Designing an antibody against a Saccharopolyspora acyl carrier protein

The binder covers a mostly helical surface of this acyl carrier protein, formed by the start of the chain, the helix near its end, and the tip of a middle helix with the loop that follows. Hydrophobic side chains lie here among acidic and basic ones.

The target sequence: MTEAIPREIDARLAEFVRSQWRDDSTLVEVGIDSLTAVRIVVGLLPDDDAEIDAARLGGIRTVGQFRQWLRDLLSEQAGVAR

The starting antibody Fv: VH: QVQLQHSGGGLEQPGGSLRISCAASGFTYDNFIDSWVRQAPGKGLQWVSTIFPSDGSTHYADSVRGRFTVSRDTSKNMVYLQMNSLRVEDTALYYCVKQKHYLFFWGQGTLVTVSS VL: DIQMTQSPATLSVSPGETVTLSCRASQSVEEYLAWYRHKAGQAPMILVSGASNRASGAPARFSGSGYGTEFTLTITSLQSEDFAVYYCLQFANDFATFGQGTKVEVK

Predicted structure:
């Protein structure tokens, strides 16, 4: 069965990516540029005031890397150390 | 600050029905996983029901499945628990809980008492 | 449903002691495990989420560890407010479940 947190992350991605993707799909292939990535993140954050370091996106190329980066960010935003 | 305010608790007879509510404020995006948690007298915490924001899917503890219905009205920032066919063992303090990923926000609870 | 089993059921200790509480899952919950402290008359207070990460606002004396099926909460130098019931919560799948609780009481 689908895990709760990954399901909600993937539902957010599906709002912006209409094609099927895999973890090895590139962000370019699925149409996720810097602006789109920020929009995806804003809907996942616990509040409006959370700071987003868009510079860290520069090293992310695949959807799988982006999904993991999102999980890491959400842990940090909760005040949770990894 | 996420604020959760309960209403609708009270006394009911076995076989009766009751609807409890949770009003939420202090957020911009209402994309929380919404749950009801209860604690019966002298017992531990029990996760009762959940509704997911992504697809509206619901899940229930076996003890309440078919009798309780969780629902949301996102236009009013309300979460509801419709409790039908009430039993004495449903007597508990009921909490609404909003979850966003690893974070959980709790109301202070409302008491539901089911007795003859 | 995923069964969560806590041990011990009750722990009698003195203020200032260090204690370790255990939680076992019937199947893997990965890191989707939280610890709560619950005092009567109050909403439960989250201490740890994501198995090992102390929640914002939780005192530094609380630390969690584990992954998969085996988890622990360590409380160093117990304070008076720490005499309470502690619950682990799995939130890995569509339906979260609590352990039955560990009561920490003054010796």
């Amino acid at each position: 069965m689908t895990e709760a947190i990954p399901r909600e992350i993937d539902a957010r991605l599906a709002e912006f990516v209409r094609s099927q993707w895999r973890d090895d799909s590139t962000l370019v292939e699925v149409g996720i540029d810097s602006l789109t990535a920020v929009r995806i993140v804003v809907g996942l954050l616990p509040d409006d005031d959370a700071e987003i370091d868009a510079a860290r996106l520069g090293g992310i190329r695949t959807v799988g890397q982006f999904r993991q980066w999102l999980r890491d960010l959400l842990s940090e935003q909760a005040g949770v150390a990894r | 600050q996420v604020q959760l305010q309960h209403s609708g608790g009270g006394l009911e007879q076995p076989g009766g029905s009751l609807r409890i509510s949770c009003a939420a404020s202090g957020f911009t995006y209402d994309n929380f996983i919404d749950s009801w948690v209860r604690q019966a007298p002298g017992k531990g915490l029990q996760w009762v029901s959940t509704i997911f924001p992504s697809d509206g899917s619901t899940h229930y503890a076996d003890s309440v499945r078919g009798r309780f219905t969780v629902s949301r009205d996102t236009s009013k920032n309300m979460v509801y628990l419709q409790m039908n066919s009430l039993r004495v063992e449903d007597t508990a303090l009921y909490y609404c809980v909003k979850q966003k990923h690893y974070l959980f926000f709790w109301g202070q609870g409302t008491l539901v008492t089911v007795s003859s | 449903d995923i069964q969560m089993t806590q041990s011990p059921a009750t722990l009698s200790v003195s203020p200032g002691e260090t204690v370790t509480l255990s939680c076992r899952a019937s199947q893997s919950v990965e890191e989707y495990l939280a610890w709560y402290r619950h005092k009567a008359g109050q909403a439960p207070m989250i201490l740890v989420s994501g198995a090992s990460n102390r929640a914002s606002g939780a005192p530094a004396r609380f630390s969690g560890s584990g992954y998969g099926t085996e988890f622990t909460l360590t409380i160093t130098s117990l304070q008076s407010e720490d005499f309470a019931v502690y619950y682990c919560l799995q939130f890995a799948n569509d339906f979260a479940t609590f352990g039955q609780g560990t009561k920490v009481e003054v010796k």

Residues are numbered sequentially along each chain, not by an antibody convention. Binder residues are called heavy or light, and all others belong to the target. Nothing here is measured in a laboratory: every structure and every outcome is a computer prediction. Each mutant is compared with the parent, the best design up to that point.

1. Would heavy Thr28Leu be a step backward? Result: Yes, predicted binding worsens. In CDR-H1, the threonine lies against target Asp48 and hydrogen-bonds to it. Leucine has no hydroxyl to offer a carboxylate, which may explain the loss, though the mutant cannot be placed reliably on the target.

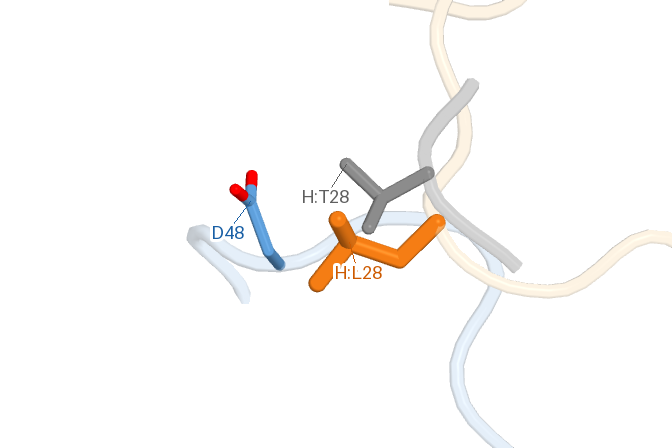
Heavy Thr28Leu beside target Asp48, with the old side chain gray, the new one orange and the target's residues blue. Each close-up shows one of several predicted models, with close polar atoms joined by dashes; the description keeps to bonds found in a majority of the models.

2. How does heavy Lys100Arg compare with the parent? Result: It probably underperforms. This CDR-H3 lysine donates a hydrogen bond to the backbone of target Leu45. Arginine keeps the charge, but its broad, flat tip may fit the spot poorly. That remains a guess, since the mutant's binding position is uncertain.

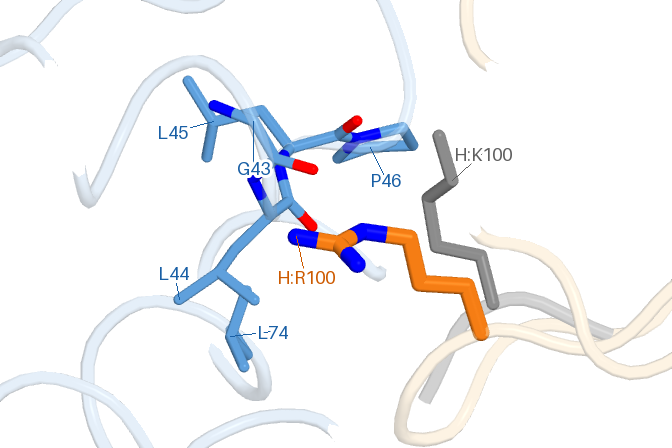
Heavy Lys100Arg laid onto the parent's pose, near target Gly43, Leu44, Leu45 and Pro46.

3. Might heavy Ser54Arg bind more poorly? Result: Yes, poorer binding is expected. The small CDR-H2 serine hydrogen-bonds to target Glu8. Arginine could in principle pair with that acid, but it also brings bulk and positive charge toward target Arg7 and Arg12. No dependable complex emerges to show which matters.

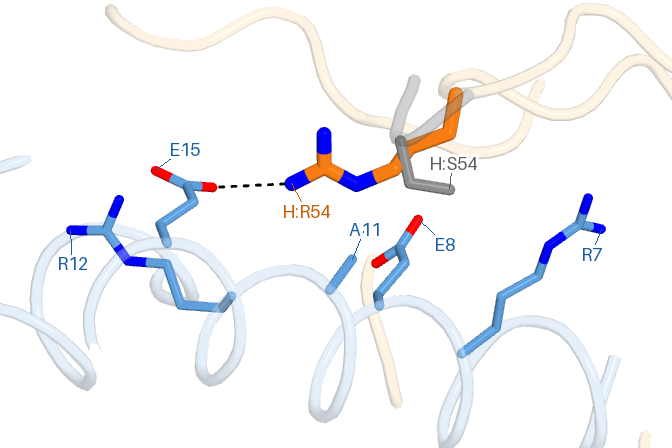
Heavy Ser54Arg with target Arg7, Glu8, Ala11, Arg12 and Glu15.

4. Does light Arg54Gly loosen the hold on the target? Result: Yes, the modelled hold is reduced. This CDR-L2 arginine only grazes target Gly79 and Val80, and the mutant has no trustworthy placement. Such faint contacts do not explain the loss.

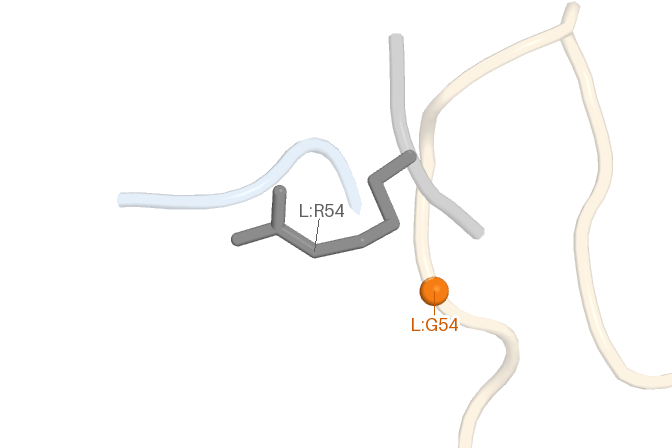
Light Arg54Gly, with no target residue close enough to be drawn.

5. Would light Tyr32Phe set the binder back? Result: No, it is a predicted step forward. The CDR-L1 tyrosine rests on target Ile5 and hydrogen-bonds to Arg71. Phenylalanine gives up that bond and lies against Ile5, Pro6 and Arg71, suggesting that this patch favors a plain hydrophobic ring. Elsewhere, heavy Phe52 shifts from target Arg7 to Glu8, heavy Lys100 meets Leu44, and heavy Tyr102 leaves Ile5. This mutant becomes the parent.

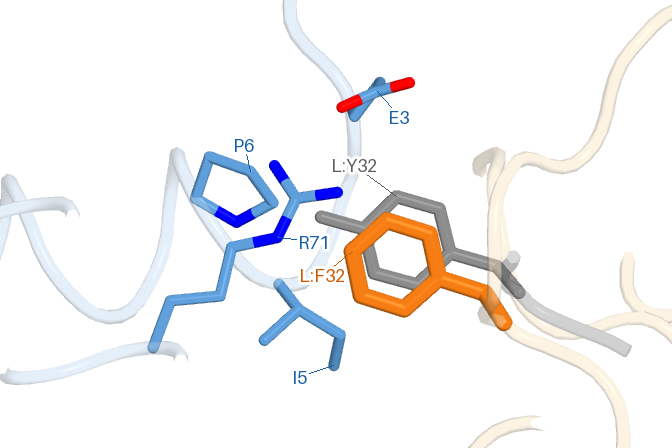
Light Tyr32Phe among target Glu3, Ile5, Pro6 and Arg71.

6. How does heavy Tyr102Arg measure up? Result: It probably falls far short of the parent. The CDR-H3 tyrosine leans on target Leu74 and Ser75 in the C-terminal helix. Arginine replaces a rigid ring with a flexible, charged chain, plausibly a poor cover for that surface, and no convincing complex is found.

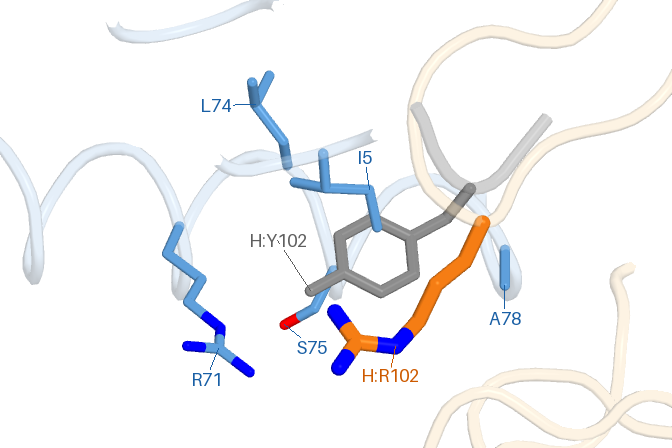
Heavy Tyr102Arg near target Ile5, Arg71, Leu74, Ser75 and Ala78.

7. Might heavy Tyr29Arg be a weaker binder? Result: Yes, much poorer binding is expected. This CDR-H1 ring sits against target Gly43, where the lack of a side chain exposes the backbone. Losing that flat contact may be costly in this parent, but the mutant's placement is too uncertain to tell.

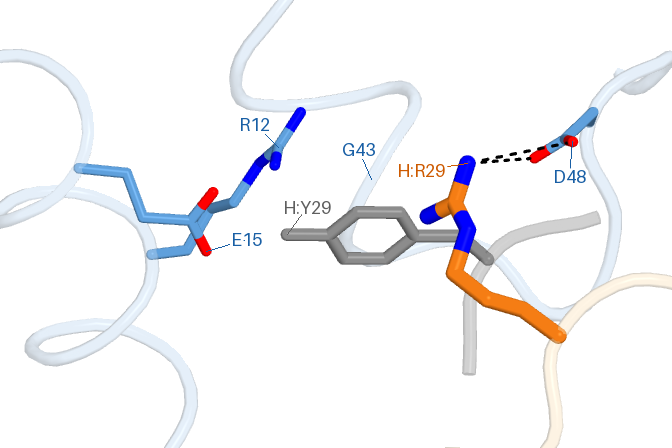
Heavy Tyr29Arg with target Arg12, Glu15, Gly43 and Asp48.

8. Does heavy Phe105Ile reduce the binder's grip? Result: Yes, the predicted grip is far weaker. The phenylalanine, at the base of CDR-H3, just brushes target Pro46, and the mutant settles nowhere with confidence. Contacts hardly account for so large a drop; perhaps the ring supports the loop's shape.

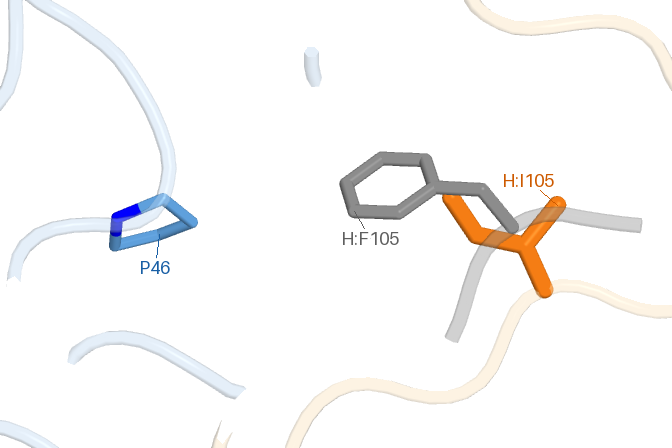
Heavy Phe105Ile near target Pro46.

9. Would heavy Tyr102Leu be a step backward? Result: Yes, a large one in the prediction. Leucine is hydrophobic, yet it yields no reliable complex where tyrosine covers target Leu74 and Ser75. Greasiness alone seems insufficient, so the ring's reach or flatness may matter.

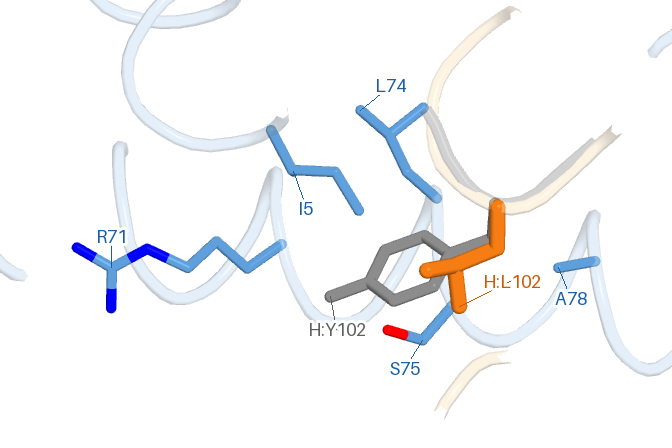
Heavy Tyr102Leu beside target Ile5, Arg71, Leu74, Ser75 and Ala78.

10. How do heavy Tyr29Arg and heavy His101Phe fare together? Result: The pair probably outperforms the parent. In CDR-H3, the histidine touches target Leu44 and Leu74 and hydrogen-bonds to the Leu44 backbone. Phenylalanine drops the bond but adds Ile5, Glu8 and Ile9, apparently filling a largely hydrophobic hollow. Heavy Arg29 keeps the Gly43 contact, though near the like charge of target Arg12, while heavy Lys100 loses its hold on Leu44 and Leu45. Since Tyr29Arg alone fares far worse, His101Phe appears to make the difference, although it is never tried by itself. Both substitutions carry forward.

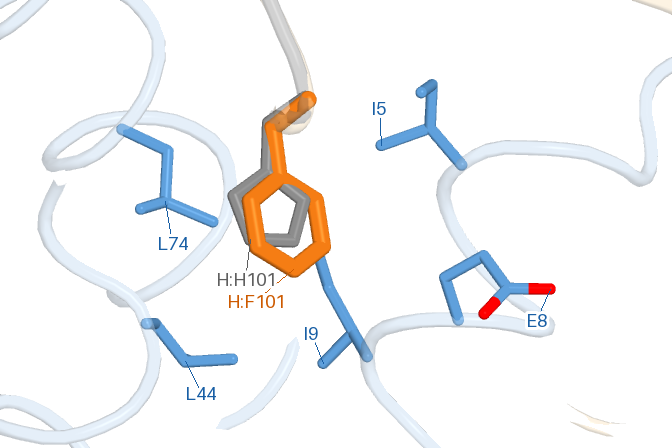
Heavy His101Phe among target Ile5, Glu8, Ile9, Leu44 and Leu74.

11. Might heavy Lys100Asp bind less well? Result: No, predicted binding is similar. The lysine now only skims target Leu44, Leu45 and Pro46. Aspartate forms a salt bridge with target Arg12, which heavy Asn31 and Phe101 also reach, but heavy Arg29 and Asn31 let go of Gly43. Gains and losses may cancel, and the parent stays.

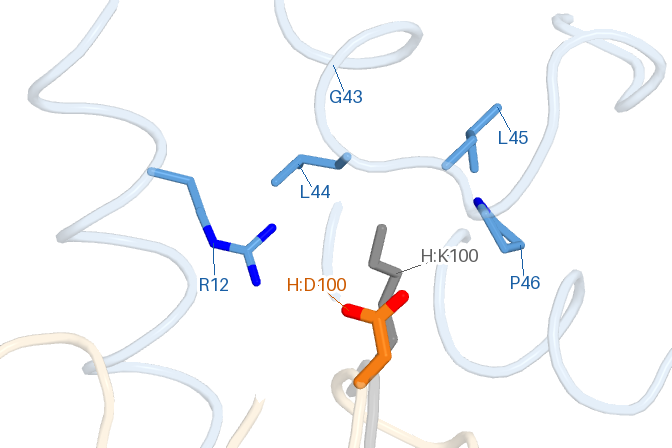
Heavy Lys100Asp with target Arg12, Gly43, Leu44, Leu45 and Pro46.

12. Does heavy Lys100Tyr weaken the hold? Result: No, the computed hold becomes firmer. Where lysine makes only glancing contact, tyrosine lies on target Leu44 and Pro46 and hydrogen-bonds to the Leu44 backbone. A ring with a polar tip seems suited to this mix of nonpolar side chains and open backbone. Heavy Arg29 moves away from target Arg12 and trades its packing on Gly43 for hydrogen bonds to the Val42 and Leu45 backbone. Heavy Tyr102 regains Ile5, while heavy Asn31 loses its bond to Gly43. This mutant is the new parent.

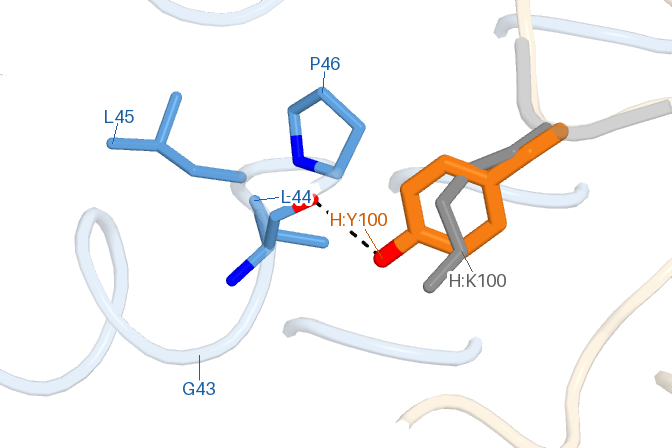
Heavy Lys100Tyr against target Gly43, Leu44, Leu45 and Pro46.

13. Would heavy Tyr102Asn lose ground? Result: Yes, modelled binding worsens greatly. The tyrosine now spans target Ile5, Leu74 and Ser75, whereas the short, polar asparagine gives no credible complex. With charged, aliphatic and polar replacements all faring badly, the aromatic ring is the likely requirement.

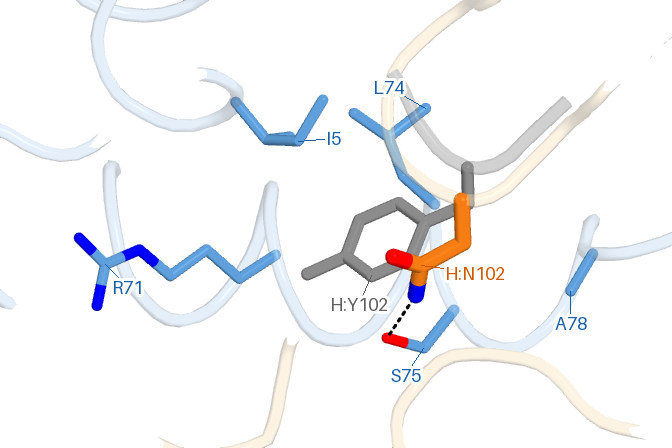
Heavy Tyr102Asn near target Ile5, Arg71, Leu74, Ser75 and Ala78.

14. How does heavy Phe101Tyr compare? Result: It probably matches the parent. Both rings touch target Ile5, Glu8, Ile9, Leu44 and Leu74, although heavy Tyr102 slips off Ile5 in the mutant. The added hydroxyl seems tolerated but gains no hydrogen bond, and phenylalanine stays.

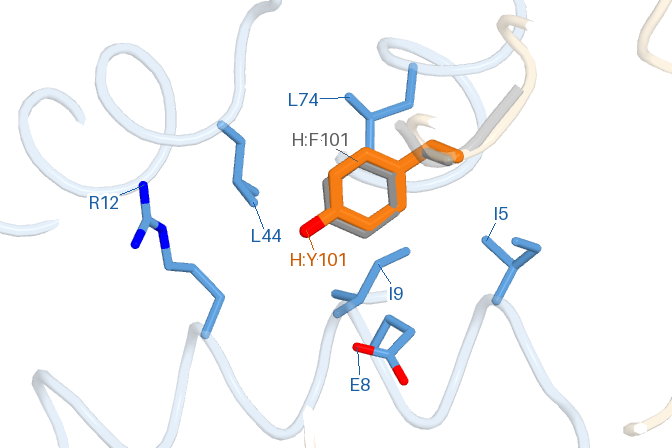
Heavy Phe101Tyr among target Ile5, Glu8, Ile9, Arg12, Leu44 and Leu74.

15. Might heavy Arg29Glu with light Asn53His bind more poorly? Result: Yes, far poorer binding is expected. Heavy Arg29 bonds to the backbone of target Val42, Gly43 and Leu45 and forms a salt bridge with Asp48. Light Asn53, in CDR-L2, hydrogen-bonds to the side chain and backbone of target Ser75. The mutant docks differently, with heavy Glu29 at target Gly58, Gly59 and Ile60, and light His53 at Asp48 and Ala50. Glutamate could not donate arginine's bonds and would repel Asp48 at the old site, but the effects of the two substitutions cannot be separated. Neither is kept.

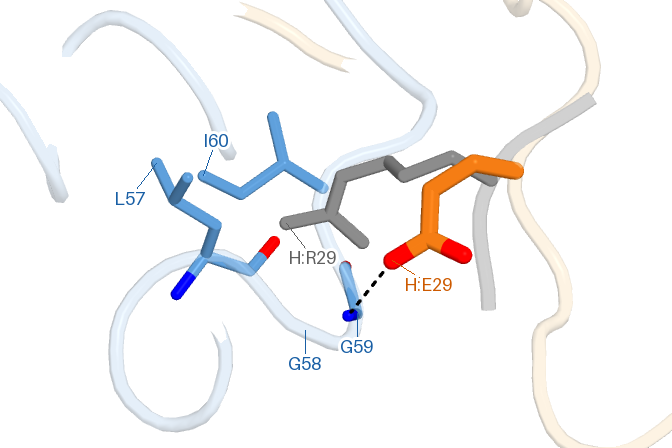
Heavy Arg29Glu, with the parent laid onto the new pose, near target Leu57, Gly58, Gly59 and Ile60.

The best design is mutant 12, carrying heavy Tyr29Arg, Lys100Tyr and His101Phe with light Tyr32Phe. It is predicted to bind far better than the start, through a confidently modelled interface.

Its sequence: VH: QVQLQHSGGGLEQPGGSLRISCAASGFTRDNFIDSWVRQAPGKGLQWVSTIFPSDGSTHYADSVRGRFTVSRDTSKNMVYLQMNSLRVEDTALYYCVKQYFYLFFWGQGTLVTVSS VL: DIQMTQSPATLSVSPGETVTLSCRASQSVEEFLAWYRHKAGQAPMILVSGASNRASGAPARFSGSGYGTEFTLTITSLQSEDFAVYYCLQFANDFATFGQGTKVEVK

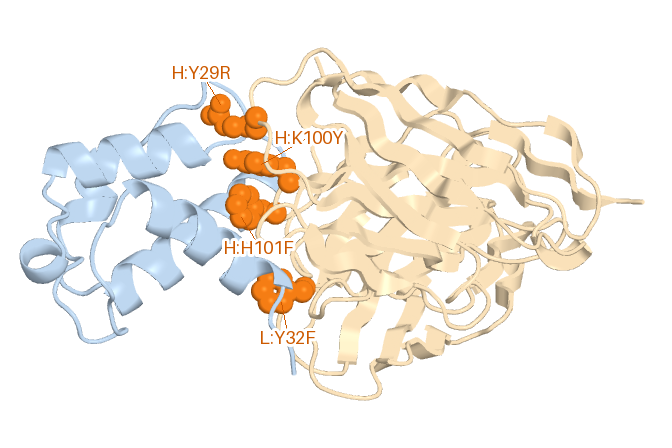
The whole final complex, with the target pale blue, the binder pale orange and the side chains that differ from the start as orange spheres.

What, then, does this target want? The predictions favor aromatic rings over its hydrophobic patch of Ile5, Pro6, Ile9, Leu44, Pro46 and Leu74: tyrosine at heavy 100 and 102, phenylalanine or tyrosine at heavy 101, and phenylalanine at light 32. Polar contacts surround this core, with heavy Ser54 on target Glu8, light Asn53 on Ser75, and light-chain acids on Arg7 and Arg71. Arginine at heavy 29 suits Asp48 and the nearby backbone, but appears in a favored design only alongside an aromatic ring at heavy 101.

The predictions argue against removing the ring at heavy 102, or placing leucine at heavy 28 or arginine at heavy 54 or 100. They also favor keeping heavy Phe105 and light Arg54, even though these scarcely meet the target.